Designing a nanobody against ribonuclease P protein

The target is the ribonuclease P protein component from the Microgenomates group.

Target sequence: MLPRCHRLPSFDTRQVLRAGKRITDNNMQLIYQPAHVSGNRFAFVVGTRVDKRATVRNRVRRLLRESVQHSIPSLIGSWDVVVIAKKPFIGQNQKDVEQEIRDMFIRGKLVSPISGTL

Starting nanobody, numbered sequentially along the chain: QVQLVETGGGLVQPGGSLRLSCTASGFTFNDYVSNWVRQAPGKGLEWLSGIDDSDGTTYYADSVKGRFTISRDNAKNTLYLQMNSLQPDDTAVYFCAKVRLYYEGGRYYFDKKIYWGQGTQVTVSS

Backbone model:
Amino acid sequence: MLPRCHRLPSFDTRQVLRAGKRITDNNMQLIYQPAHVSGNRFAFVVGTRVDKRATVRNRVRRLLRESVQHSIPSLIGSWDVVVIAKKPFIGQNQKDVEQEIRDMFIRGKLVSPISGTL
Amino acid sequence: QVQLVETGGGLVQPGGSLRLSCTASGFTFNDYVSNWVRQAPGKGLEWLSGIDDSDGTTYYADSVKGRFTISRDNAKNTLYLQMNSLQPDDTAVYFCAKVRLYYEGGRYYFDKKIYWGQGTQVTVSS
């Protein structure tokens, strides 16, 4: 579970979904915009189109949350972010999902290579 | 052989300004992110700002946003940091650094190899 300071409230989630920049790959969509508060906040959307089974959706949600948590130290600036799963991540472990999340953050220009090293 | 050389450091009074330069040589590609990093006395490294060499996108740490401006001159292979409203806690050795961003296996990765300059001292004191 992400700390409370990194959880995006429902109202702000709707604002990001309406107006945020969008980046998509085969497994997920990233929607993001500058935050009005200091810090980075996230919401994770894993719908029944990913899988009908709650156990699969909960695993996907956990993989996304943990992958994002590991990337937070590398983020530049303050962002509101929604991560939408498109597929159930079959055969992918946390390392695989984390690399995909980092790729999405690089493409969205949310990270710098040096900030994550320090 | 690649090289980064910083210049422009020195002594400045609080509220003053400095412009740092970093001249790059030997880099044959433009797929780097160029960065400024500082190390204050007795502290670790602090990333300040970066610029994507290929598309010019700029990045700033919250601590310097609004006071520092990163830029580059492609014709001179030179990276700049304009520092305004300097305060004593900006005293540090300032480094430029380059990291390659490459595309492999359908994904973007930052190279683990970081190229560093030797640094330039900035001292903010009355």
């Amino acid at each position: 579970m992400l700390p409370r300071c990194h959880r995006l409230p429902s109202f702000d989630t709707r604002q990001v979904l309406r107006a945020g920049k969008r980046i998509t790959d085969n497994n997920m969509q990233l929607i993001y915009q500058p935050a009005h508060v200091s810090g980075n906040r996230f919401a994770f959307v894993v719908g029944t189109r990913v899988d009908k089974r709650a156990t699969v959706r909960n695993r996907v949600r956990r993989l996304l949350r943990e992958s994002v948590q590991h990337s937070i130290p590398s983020l530049i600036g303050s962002w509101d972010v929604v991560v939408i799963a498109k597929k159930p991540f079959i055969g992918q472990n946390q390392k695989d999902v984390e690399q995909e999340i980092r790729d999405m953050f690089i493409r969205g220009k949310l990270v710098s290579p040096i900030s994550g090293t320090l | 052989q690649v090289q980064l050389v910083e210049t422009g450091g020195g002594l400045v009074q609080p509220g003053g300004s400095l412009r740092l330069s970093c001249t790059a040589s030997g880099f044959t590609f433009n797929d780097y992110v160029s960065n400024w990093v500082r190390q204050a006395p007795g502290k670790g490294l602090e990333w300040l700002s970066g610029i994507d060499d290929s598309d010019g996108t700029t990045y700033y740490a919250d601590s310097v946003k609004g006071r520092f401006t990163i830029s580059r001159d492609n014709a001179k292979n030179t990276l700049y940091l304009q520092m305004n409203s300097l305060q004593p806690d900006d005293t540090a050795v300032y480094f430029c650094a380059k990291v390659r961003l490459y595309y492999e296996g359908g994904r973007y990765y930052f190279d683990k190899k970081i190229y560093w300059g030797q640094g330039t001292q900035v001292t903010v004191s009355s």

All structures, and all gains or losses in binding, are computed rather than measured.

What happens when the nanobody's CDR3 loop takes R107K and Y108H? Its R107 forms a salt bridge with target E100 and touches D103, while its Y108 makes a backbone hydrogen bond to target D103 and rests against target I106 and R107. Predicted affinity increases, and this mutant becomes the template, the design on which further substitutions are made. The lysine loses the salt bridge but adds contact with target Q99. The histidine keeps the tyrosine's contacts and adds a hydrogen bond to D103, a plausible source of the gain, though the pair cannot be separated here.

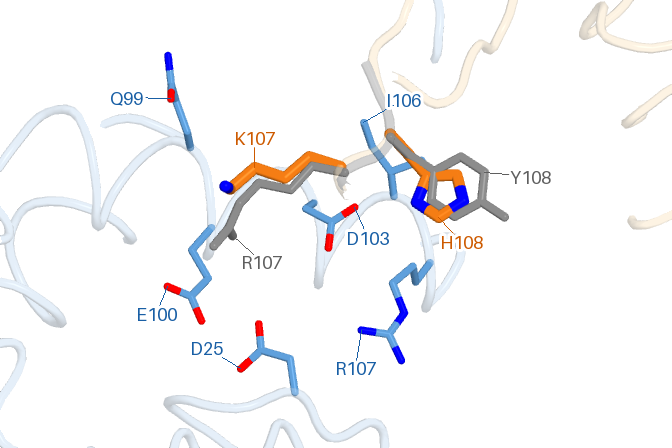
R107K and Y108H near target Q99, E100, D103, I106 and R107, with old side chains gray, new ones orange and target residues blue. Dashes in these pictures mark polar contacts in a single prediction; the discussion ignores those that don't recur across predictions.

How does I114Y fare, at a CDR3 position that touches the target's own I114? It is predicted to weaken binding sharply, so the template stays. No reliable bound arrangement emerges, leaving no new contacts to inspect. Tyrosine may simply be too large for this meeting of aliphatic side chains.

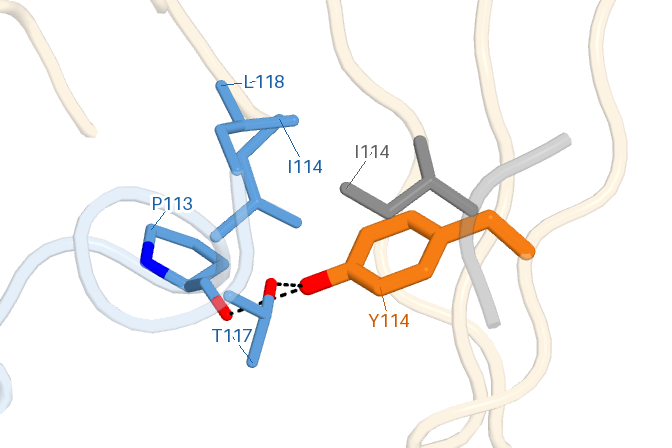
Binder I114Y beside target P113, I114, T117 and L118.

What about T57W with F110V? Binder T57, in CDR2, touches target K109, and binder F110 lies against target I106 and P113. The pair is expected to reduce affinity and is dropped. Tryptophan still meets K109, but valine reaches only P113. Losing the link to I106 on the target helix may be the cost, although the bulky tryptophan could contribute.

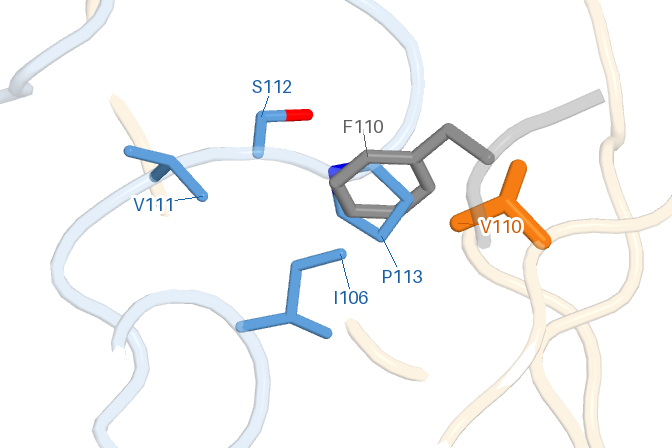
F110V with target I106, V111, S112 and P113.

What does G106D do, where the binder's glycine only grazes target D103? Predicted affinity decreases steeply, and the glycine stays. The mutant cannot be placed on the target with confidence. An aspartate might be repelled by D103, or the loop may depend on glycine's small size and backbone freedom.

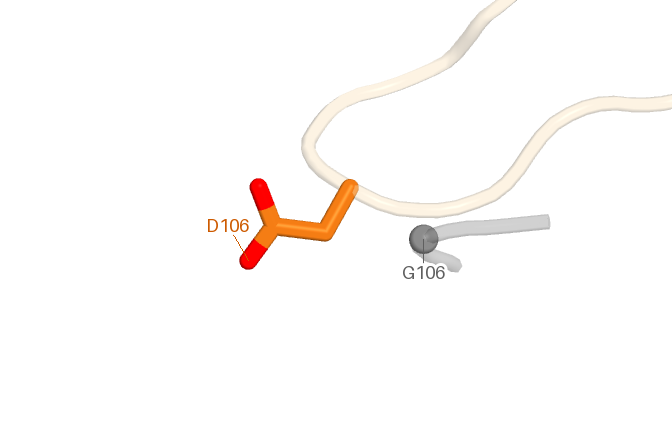
G106D laid onto the template's pose, with no target residue near enough to draw.

How does CDR1 respond to V33Y and N35K? Binder V33 sits against target P113, and binder N35 against target I114. These substitutions are predicted to be highly damaging, and neither is kept. With no dependable model of the complex, the cause is uncertain, but both side chains grow and could crowd this nonpolar stretch of target loop.

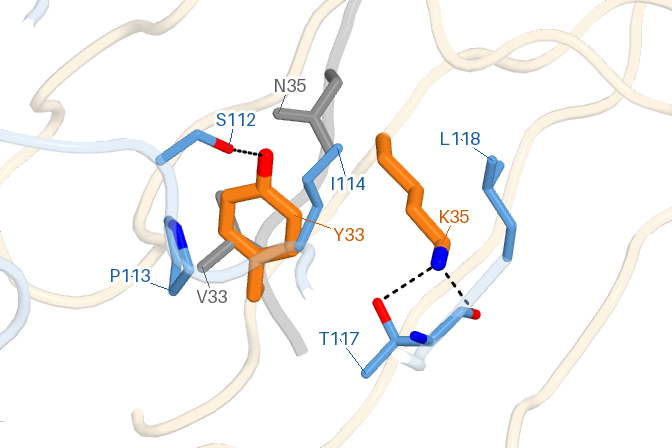
V33Y and N35K by target S112, P113, I114, T117 and L118.

What if K107R restores the arginine alongside F110L? The template's K107 touches target Q99, E100 and D103, while its F110 spans target I106 and P113. This combination is predicted to diminish binding and is set aside. Arginine gains salt bridges to target D25 and E100, but leucine loses I106, and a salt bridge from binder D52 to target K109 disappears. As with valine, giving up the ring at position 110 may cost useful hydrophobic packing.

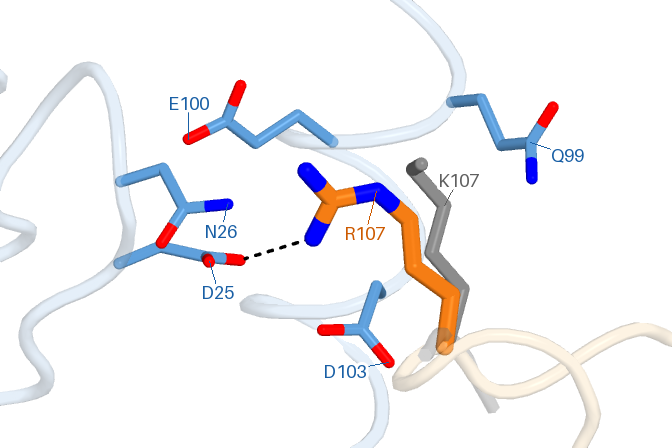
K107R among target D25, Q99, E100 and D103.

What comes of pairing L101I with G106A in CDR3? Binder L101 contacts target I106, and the glycine lies at the edge of target D103. A large decrease in predicted affinity leaves the template unchanged. The nanobody shifts, with the isoleucine now meeting target P113 and the alanine touching target D25 and making a backbone hydrogen bond to target R107. Meanwhile, binder K107 loses target Q99 and D103. Together with G106D, this suggests that the loop prefers glycine, though L101I may share the blame.

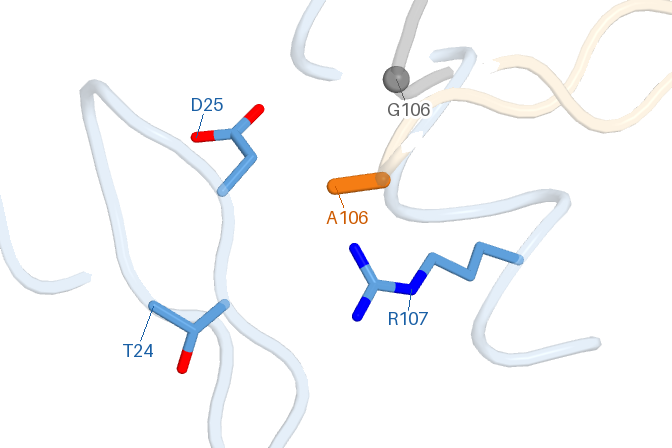
G106A near target T24, D25 and R107, with the old binder laid onto the new pose.

How do L101M and H108Y compare with the template? The leucine touches target I106, while the histidine hydrogen-bonds to target D103 and lies against target I106 and R107. The mutant is predicted to weaken binding and is not carried forward. Methionine preserves the I106 contact. Tyrosine keeps I106 and the backbone bond to D103, but gives up histidine's additional hydrogen bond and its contact with target R107, which may explain the decline.

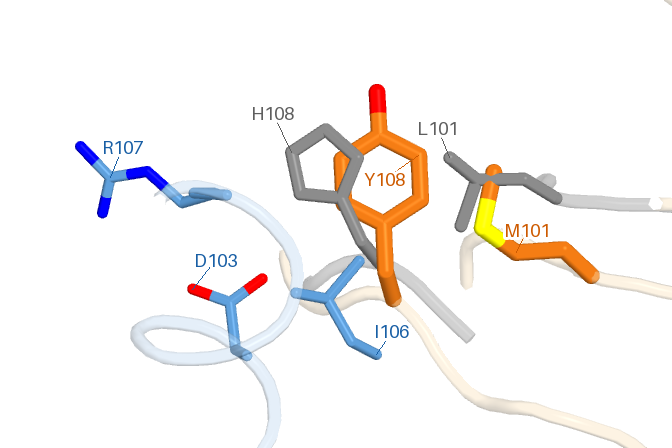
L101M and H108Y beside target D103, I106 and R107.

What is the effect of D52Y, at a CDR2 aspartate that forms a salt bridge with target K109? This substitution is predicted to boost binding, and it joins the template. Tyrosine lies against K109, and binder W116 picks up contact with target I114. Lysine carries a long hydrocarbon stem beneath its charge, so an aromatic ring may gain more from covering it than aspartate gains from a salt bridge competing with water.

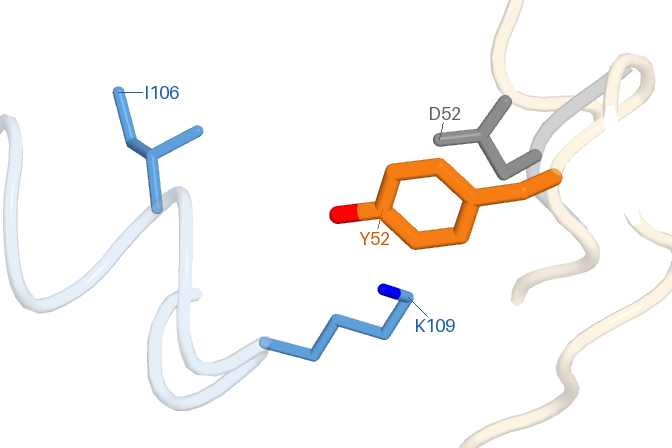
D52Y next to target I106 and K109.

What happens when K107R comes with I114V? The binder's lysine contacts target Q99, E100 and D103, and its isoleucine contacts target I114. Together they are expected to enhance affinity, so the mutant becomes the template. Arginine forms salt bridges with target D25, E100 and D103, while the smaller valine still reaches target I114. Arginine's broad, positively charged end probably suits this acidic cluster, but neither substitution is tested alone.

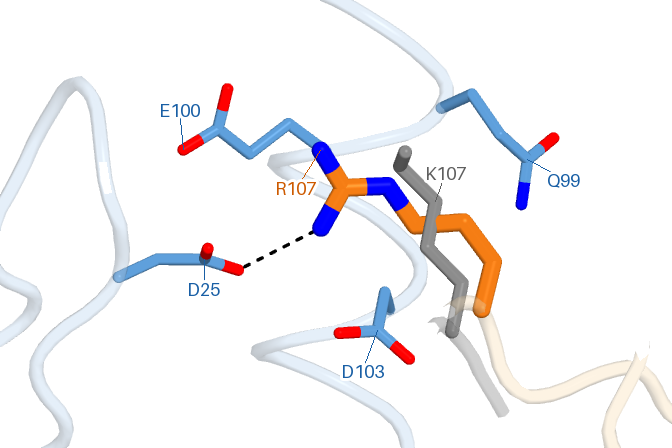
K107R with target D25, Q99, E100 and D103.

Where do Y109F and F110K lead? Binder Y109 only brushes target Q99 and I106, whereas its neighbor F110 rests on target I106 and P113. Predicted affinity decreases greatly, and both are discarded. The nanobody shifts, the new phenylalanine skims target D103, and binder D62 loses its contacts with target G77 and S78. Lysine still reaches I106 and P113, but its charge is probably a poor match for them. Removing the hydroxyl at position 109 may matter too.

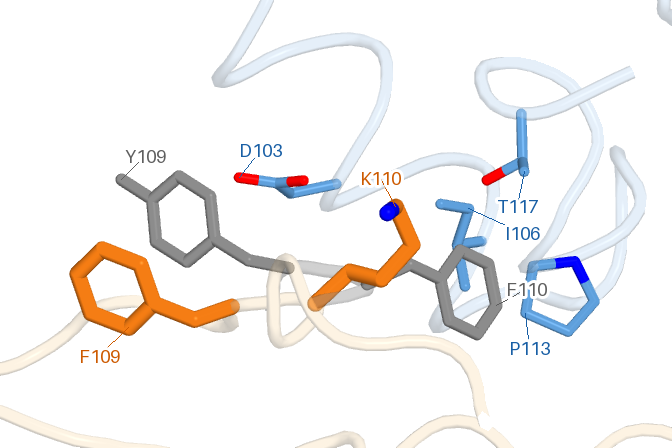
Y109F and F110K near target D103, I106, P113 and T117, with the old binder laid onto the new pose.

What does H108Y do on its own? In this template, the histidine hydrogen-bonds to target D103 through both backbone and side chain, and touches target R107. The substitution is expected to reduce affinity, so histidine remains. Tyrosine adds contact with target I106 but loses the side-chain bond to D103, and binder R107 also loses its salt bridge to D103. This mutant isolates the preference for histidine and suggests that polar bonds to D103 outweigh the extra packing.

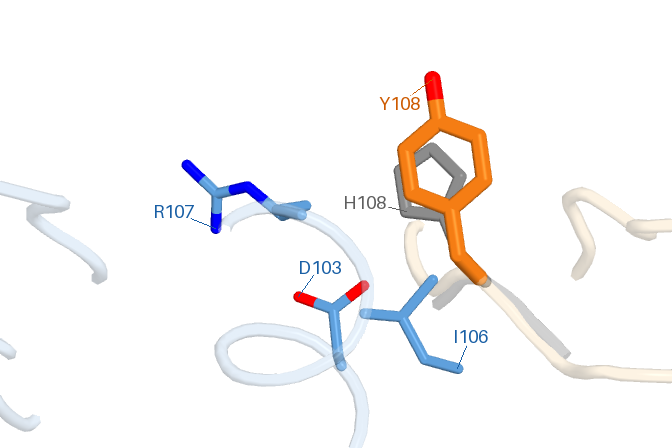
H108Y with target D103, I106 and R107.

How about F110Y with V114I? The binder's phenylalanine meets target I106 and P113, and its valine meets target I114. The pair is predicted to be damaging, and the template holds. Both new residues retain those partners, so the contacts do not explain the result. One possibility is that tyrosine's hydroxyl sits poorly on a nonpolar surface.

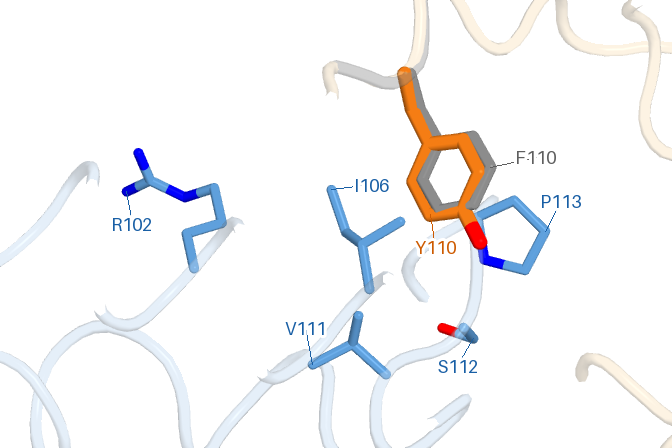
F110Y near target R102, I106, V111, S112 and P113.

What follows from V99I and Y109L in CDR3? Binder V99 touches target P113, and binder Y109 has only glancing contact with target Q99 and I106. This mutant is predicted to diminish binding severely and is left behind. Isoleucine keeps P113 and leucine still grazes I106, while binder R107 loses its salt bridge to target D103. These modest changes do not readily account for so large a drop.

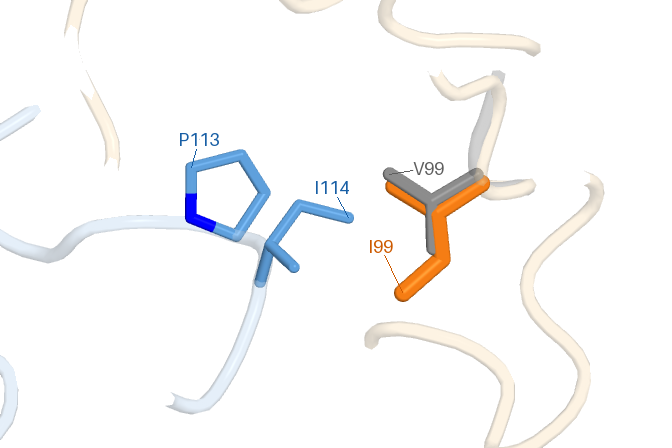
V99I beside target P113 and I114.

And what does Y109L do alone, replacing that same light contact with target Q99 and I106? Predicted affinity decreases, though less than with V99I included, and the tyrosine is retained. Leucine just reaches I106, but binder R107 loses its salt bridges to target D25, E100 and D103. Y109 may therefore help hold the loop in shape. The comparison also suggests that V99I adds a penalty of its own in the paired mutant.

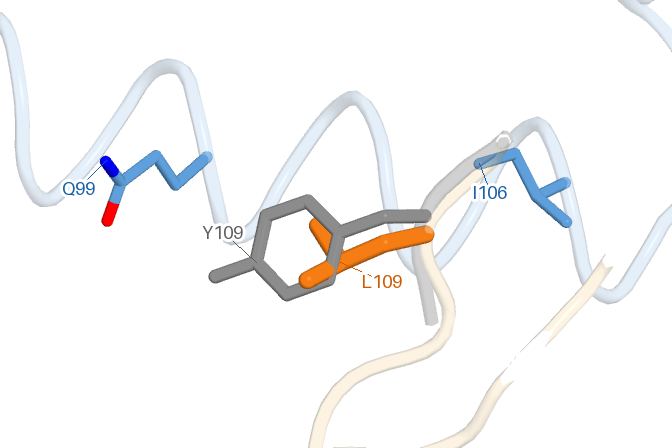
Y109L with target Q99 and I106.

The best design overall carries D52Y, Y108H and I114V, with position 107 back at its original arginine. Its predicted affinity is much higher than that of the starting nanobody, and its interface is modelled with confidence.

Final sequence: QVQLVETGGGLVQPGGSLRLSCTASGFTFNDYVSNWVRQAPGKGLEWLSGIYDSDGTTYYADSVKGRFTISRDNAKNTLYLQMNSLQPDDTAVYFCAKVRLYYEGGRHYFDKKVYWGQGTQVTVSS

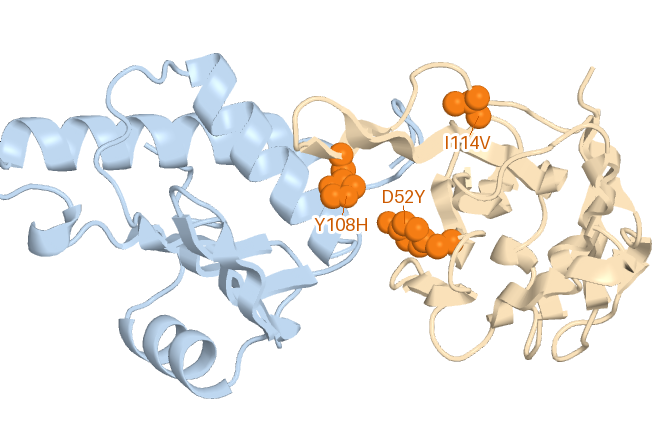
The final complex, with the target pale blue, the binder pale orange and side chains that differ from the start as orange spheres.

Against this target, the predictions favor polar partners for the acidic patch: arginine at binder position 107 for target D25, E100 and D103, and histidine at 108 for D103. They favor tyrosine at binder position 52 against target K109, which binder T57 and Y59 also touch. The nonpolar target residues I106, P113 and I114 appear best served by phenylalanine at binder position 110 and compact side chains at 33, 35, 99 and 114, with framework residues L45, W47, D62 and W116 extending the interface. The cases for binder Y52 and H108 rest on single substitutions, while those for R107, F110 and V114 come from paired ones.

The predictions argue against replacing binder G106 or Y109, even though both hardly meet the target, and against adding bulk opposite target P113 and I114. Every mutant with a smaller, more polar or charged residue in place of binder F110 also has lower predicted affinity, so that plain aromatic ring is best left in place.